# Tuning a helical minibinder against a MarR family protein

The target was a protein of the MarR family of transcriptional regulators. Its site ran from a largely hydrophobic face of the N-terminal helix, across a more polar helical patch, to a loop near the C-terminus.

Target sequence: MDRLNAIFELRDMLREMERDIGLEDLRPAEKDVFQAAHTLTDEPGQMVQSDQIRRHPLVESLTQATFHRALKSLLELGFLERPDGARAKHYVVRQDLLLDS

Starting binder, 65 residues: QSRLERWVRRLERRMNRVIRPILEDPGDDGFSEEEVRRLIARSRAVFRFIERDTEWRERLERERQ

Co-folded model of the target and the binder:
């Protein structure tokens, strides 16, 4: 497989993988913020702080406004959740995103 | 061992089979090297998410027993 065809195939694979976990329609910043939050999570249900997500290499180059809009969007769409009784700026990454089919 | 785990391992092998030619031949194909690096990094990151989601799903199922 030559390099150009491999690049196109990888782009197609990325799109397919994102669709399989329901991320296909997210904007790039939303994908990056979600990915950072998930990377910071070691156990199901673990809380992560917005400050930790903000400092992640995938997210650090975003403007503050873009970062906060992405967090809000991820909450509205259900990819992140606020835990009961938690302090402000704490989130839990939703589990079980891989779609059946 | 599970169907989902086998599917994840096949996906990983497919992705690595595609990534290898890109890394071994840094040609001039109209893509910047930065664009290519970002594509590879994002693909690997999304794959790791799928892998961990599968592991968490299966661990939760075992804990219910």
């Amino acid at each position: 497989m030559d390099r150009l065809n491999a690049i196109f195939e990888l782009r197609d694979m990325l799109r397919e993988m994102e669709r399989d976990i329901g991320l296909e329609d997210l904007r790039p910043a939303e994908k990056d913020v979600f990915q950072a939050a998930h990377t910071l999570t070691d156990e199901p249900g673990q809380m992560v702080q917005s400050d930790q997500i903000r400092r992640h290499p995938l997210v650090e180059s975003l403007t503050q406004a873009t970062f906060h809009r992405a967090l809000k969007s991820l909450l509205e769409l259900g990819f992140l959740e606020r835990p009961d009784g938690a302090r402000a700026k704490h989130y839990v990454v939703r589990q079980d995103l891989l779609l059946d089919s | 061992q599970s169907r989902l785990e086998r599917w994840v391992r096949r996906l990983e092998r497919r992705m690595n089979r595609v990534i290898r030619p890109i890394l071994e031949d840094p040609g001039d194909d109209g893509f910047s090297e930065e664009e290519v690096r970002r594509l590879i990094a994002r693909s690997r990151a999304v794959f790791r998410f799928i892998e961990r989601d599968t592991e968490w799903r299966e661990r939760l199922e075992r804990e219910r027993q």

Nothing here was measured: both structures and outcomes came from computational prediction.

The binder's two helices covered target L10, M13, L14 and M17, with the second continuing past target Q35 and H38 to L98. Below, target residues are always marked as such, and all others belong to the binder. The starting design served as the first lead.

## 1. R42→N + R48→N + R57→Y

This design was predicted to bind worse than the start. N42 lost the salt bridge to target D32, while position 48 stayed peripheral. Y57 lay against target L99, giving up salt bridges to target D96 and D100 and a backbone hydrogen bond. Lost charge pairing was a plausible cause.

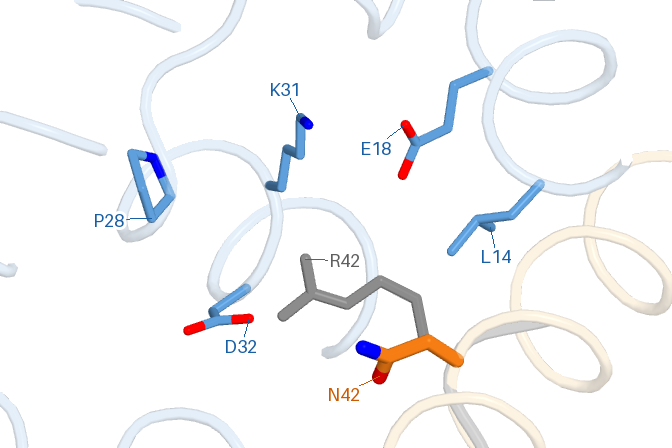
R42→N near target L14 and D32, with the old side chain gray, the new one orange and target residues blue. Each close-up shows one of several predicted models, with close polar atoms joined by dashes; the text counts only contacts that most of the models share.

## 2. D29→Y + R57→Y

The modelled interaction got much weaker, and the binder could not be placed reliably. D29 had paired with target R3, and R57 with target D96 and D100, so the tyrosines may have removed electrostatic anchors at both ends of the site.

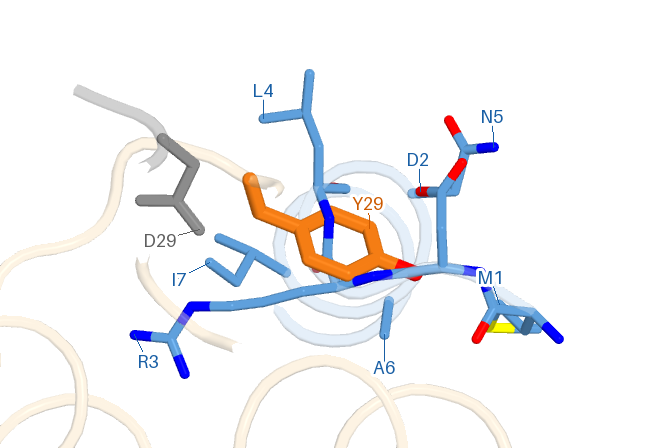
D29→Y, laid onto the earlier design's pose, near target R3 and L4.

## 3. I22→D + A45→Y + R57→N

These substitutions were predicted to weaken binding greatly, leaving no trustworthy pose. I22 had nestled among target A6, I7 and L10, probably a poor home for a carboxylate. Added bulk beside target Q35 and the loss of R57 could also have contributed.

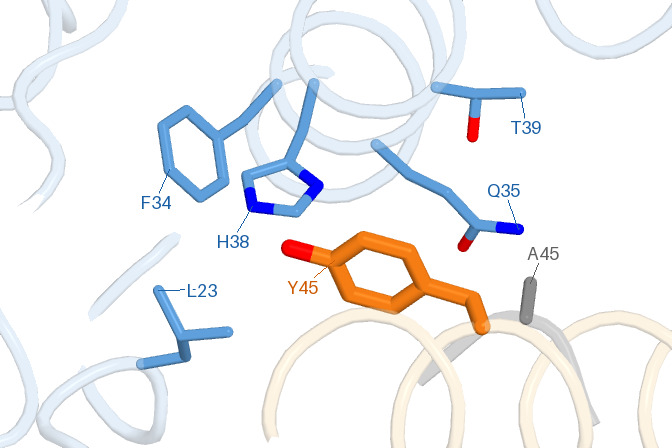
A45→Y beside target F34, Q35 and H38.

## 4. R48→V + R52→Y

The pair was predicted to weaken binding. Position 48 still only grazed target H38. Y52 rested on target P44 without the arginine's hydrogen bonds to the backbone of target H38 and T41, a likely cost. W56 also left target P44, and R57 parted from target D100.

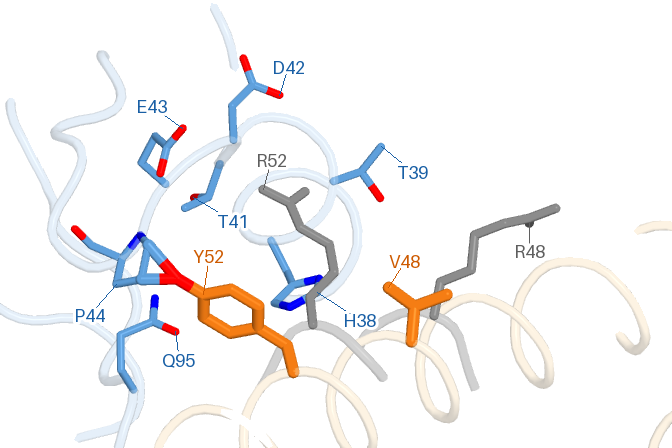
R52→Y + R48→V with target H38, T41 and P44.

## 5. L39→F + I40→E

This design was predicted to bind far worse, and no dependable arrangement emerged. L39 had fitted against target L10 and R11, with I40 at the fringe. A bulkier ring or a new charge near this hydrophobic patch could have been responsible.

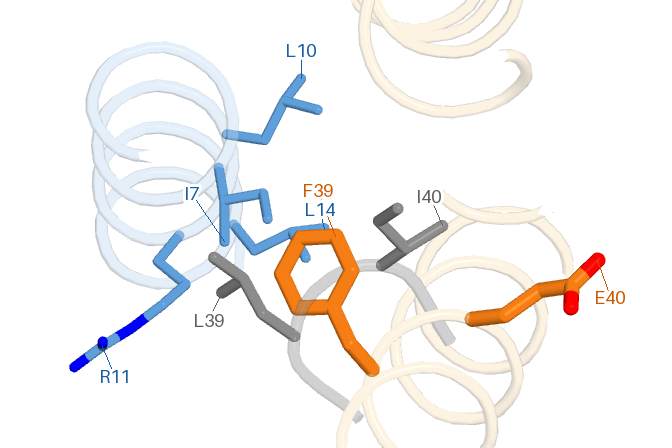
L39→F + I40→E near target L10, R11 and L14.

## 6. L11→Y + A45→S

Predicted binding was essentially unchanged, so the start remained the current lead. Y11 kept the leucine's contact with target M17 and added hydrogen bonds to target E16 and the backbone of target M13. S45 still met target Q35, while R57 lost its salt bridge to target D100. The new polar contacts brought no net gain.

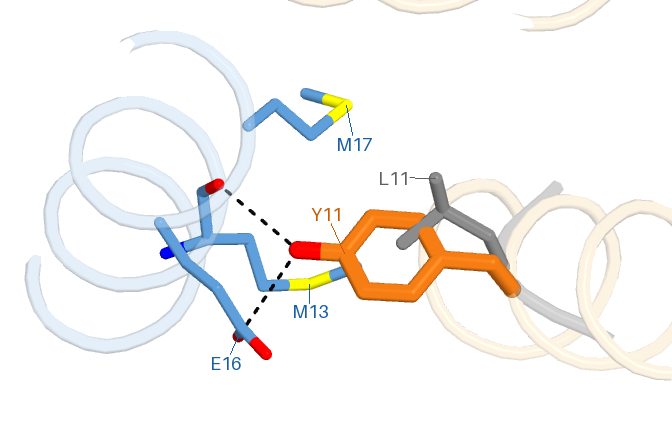
L11→Y with target M13, E16 and M17.

## 7. S43→A + F49→S

These substitutions were predicted to strengthen binding, and both were carried forward. F49 had lain among target I21, F34, H38 and L97; the much smaller S49 hydrogen-bonded to target Q35 and H38. A43 kept the contact with target L10, offering it a less polar partner.

V46 also reached target Q35, and R52 formed a salt bridge with target D42. Removing the ring may have let the helix settle better, although neither substitution was tested alone.

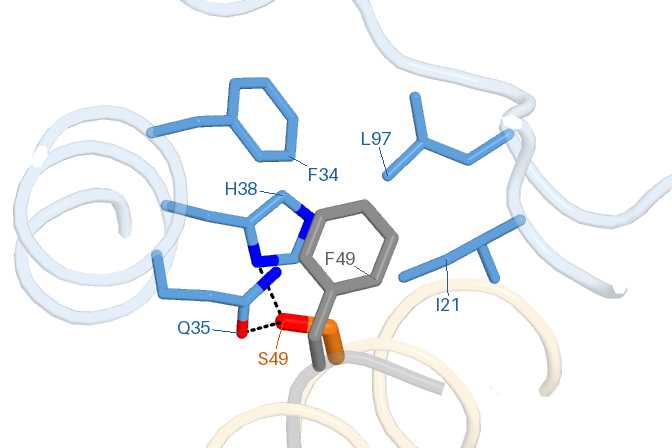
F49→S among target I21, F34, Q35, H38 and L97.

## 8. M15→L + D53→A + W56→R

The modelled interaction got stronger, making this the current lead. D53 had hydrogen-bonded to the backbone of target D96, L97 and L98, but held its negative charge close to target D96. A53 simply packed against target L98, so relief of repulsion may have outweighed the lost bonds.

R56 touched target Q95, whereas the tryptophan had touched target P44, and L15 stayed on target M13. R59 lost its salt bridge to target E43. The credit could not be divided among the three substitutions.

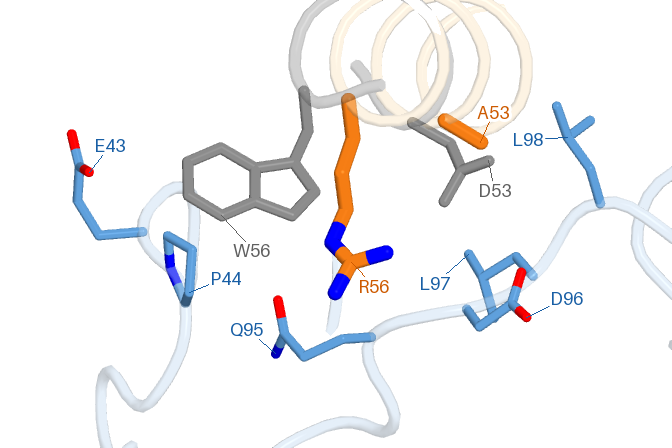
D53→A + W56→R with target P44, Q95, D96 and L98.

## 9. V46→A + I50→V

This design was predicted to bind about as well as the current lead and was not kept. V46 had spanned target L14, M17, E18, I21 and Q35, of which alanine retained only target M17. V50 preserved contact with target M17 and I21, while A53 and R57 let go of target L98. The contacts did not explain why these losses cost so little.

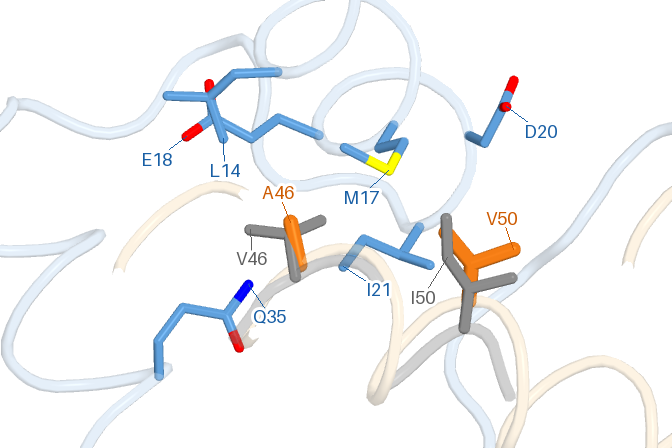
V46→A + I50→V facing target L14, M17, I21 and Q35.

## 10. E33→R + F47→D

The pair was predicted to weaken binding sharply. E33 had formed a salt bridge with target R3, and F47 had brushed target M17. Neither replacement held a stable contact, and the binder shifted, taking L15 off target M13. Charge reversal beside target R3, or an acid near hydrophobic surface, may have displaced it.

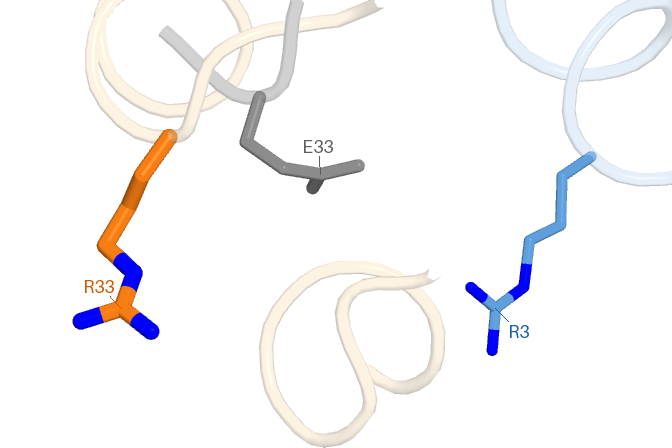
E33→R beside target R3.

## 11. P21→A + F31→L + R52→K

The modelled interaction held level, and the current lead stood. L31 kept target I7 but lost the ring's contacts with target L4 and F8, while A21 picked up target M1. K52 preserved the hydrogen bonds to the backbone of target H38 and T41, suggesting that lysine could stand in for arginine.

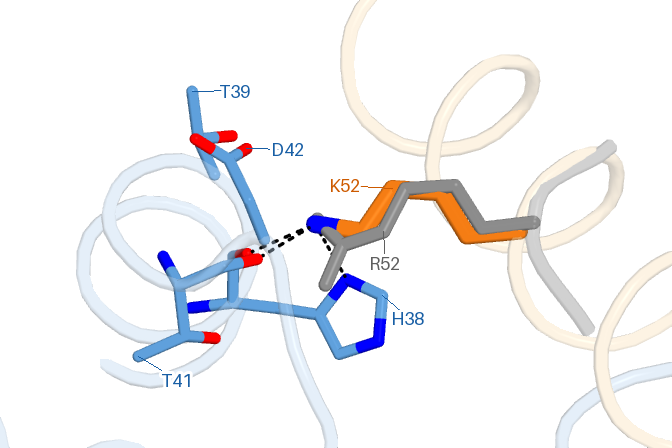
R52→K with target H38, T41 and D42.

## 12. Q1→E + V18→T + T54→V

These substitutions made no clear difference to predicted binding and were not retained. Threonine, similar to valine in shape, still met target A6, E9 and L10, though no longer target M13. Position 1 had no lasting contact, and position 54 only skimmed target L98.

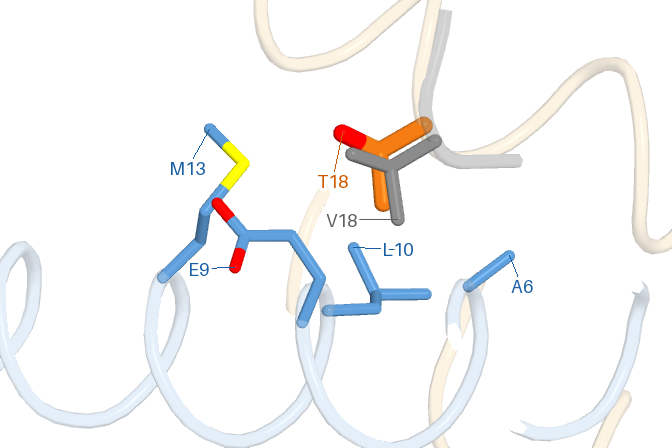
V18→T against target A6, E9, L10 and M13.

## 13. P26→R + V36→I + R52→K

This design was predicted to bind worse. R26 remained marginal to target R3, I36 made firmer contact with target I7, and K52 kept its backbone hydrogen bonds but left target D42. Since design 11 had tolerated that lysine, losing the loop's rigid proline was a possible cause, though the contacts gave no clear answer.

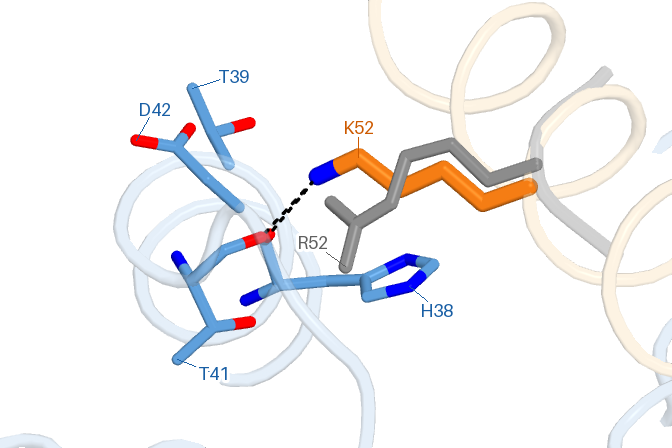
R52→K near target H38, T39, T41 and D42.

## 14. F47→Q + R52→H + R56→Y

The modelled interaction got far weaker. The shorter H52 bonded to the backbone of target T41 but no longer to that of target H38. Position 56 moved from target Q95 to target L99, and Q47 lost a light touch on target M17. The binder slid, breaking the salt bridges from R14 to target E9 and E16. Design 10 had also replaced F47 and shifted, hinting at a structural role for that ring.

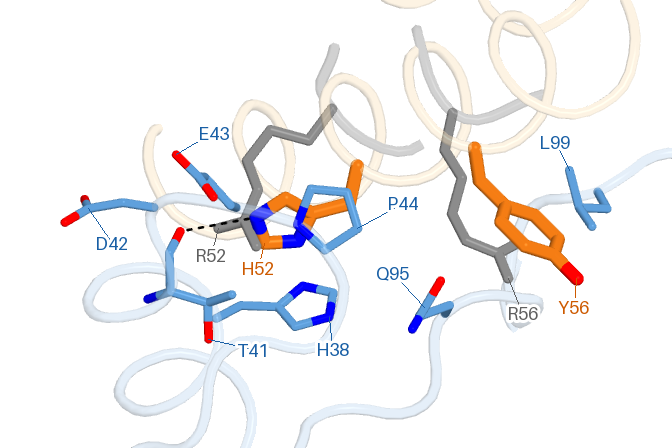
R52→H + R56→Y with target H38, T41, Q95 and L99.

## 15. G27→E + F31→I + T54→F

The combination was predicted to weaken binding. E27 gained a backbone hydrogen bond to target R3, but I31 lost target F8, F54 found no stable partner, and R57 released target L98. Similar losses had been tolerated in designs 9 and 11, so replacing the flexible loop glycine may have mattered.

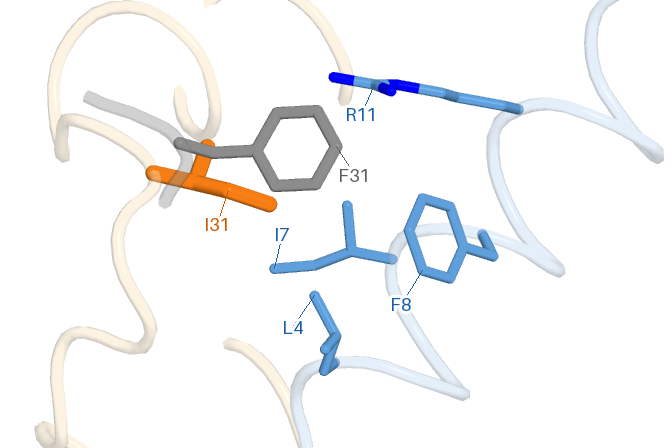
F31→I against target L4, I7 and F8.

## 16. A41→L + I50→V + R52→K

Predicted binding stayed about the same, leaving the current lead in place. L41 reached target P57 and L58, which alanine had scarcely approached. V50 held target M17 and I21, and K52 added a salt bridge to target D42. These gains were perhaps offset as A45 left target Q35 and V46 left target I21.

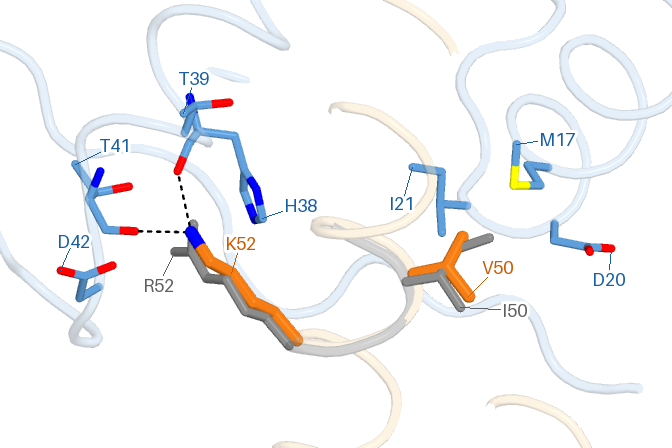
R52→K + I50→V with target M17, I21, H38 and D42.

## 17. R52→V + R57→T

This design was predicted to bind much worse. V52 still touched target H38, but its side chain could donate no hydrogen bonds to the target backbone. T57 lost both target L98 and the salt bridge to target D100. Short side chains apparently could not replace the arginines' reach and charge.

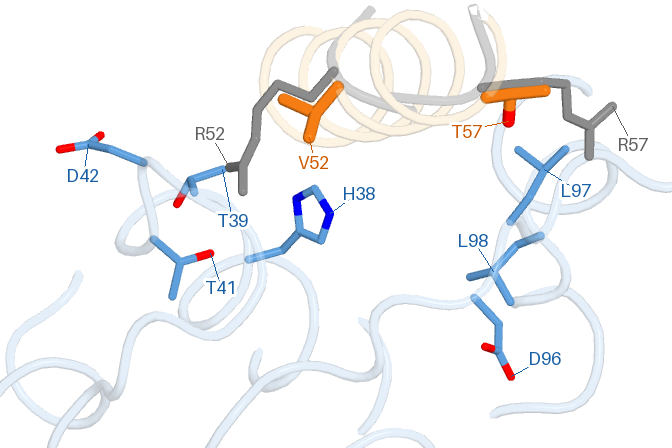
R52→V + R57→T with target H38, T41, D96 and L98.

## What this target wants from a binder

Design 8 was the best overall and was predicted to bind far better than the start. It carried M15→L + S43→A + F49→S + D53→A + W56→R.

Final sequence: QSRLERWVRRLERRLNRVIRPILEDPGDDGFSEEEVRRLIARARAVFRSIERATERRERLERERQ

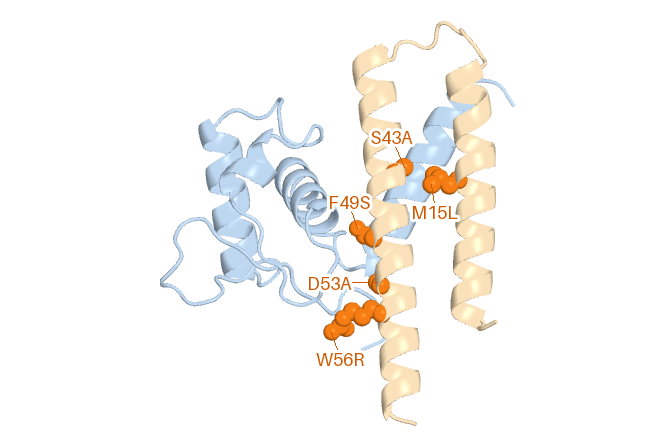
The final complex, with the target pale blue, the binder pale orange and side chains that differ from the start as orange spheres.

The predictions favored a hydrophobic face along the target's first helix, supplied by L11, L15, V18, I19, I22, F31, L39, A43, V46 and I50. Modest trimming at 18, 46 and 50 was tolerated. Farther along, they favored a small polar residue at 49 facing target Q35 and H38, and a small uncharged one at 53 near target D96 and L98, although both arrived with other substitutions.

Around that core, the predictions favored complementary charges: D29 and E33 for target R3, R14 for target E9 and E16, R42 for target D32, and R57 for target D100. Position 52 fared best with a long, positive hydrogen-bond donor, arginine or lysine, reaching the backbone of target H38 and T41.

The changes to avoid, judging from predictions on combined substitutions, were removing those charged anchors, placing acids at 22, 40 or 47, enlarging L39 or A45, and possibly disturbing the loop's proline and glycine. Extra contacts at the rim did not reliably improve predicted binding.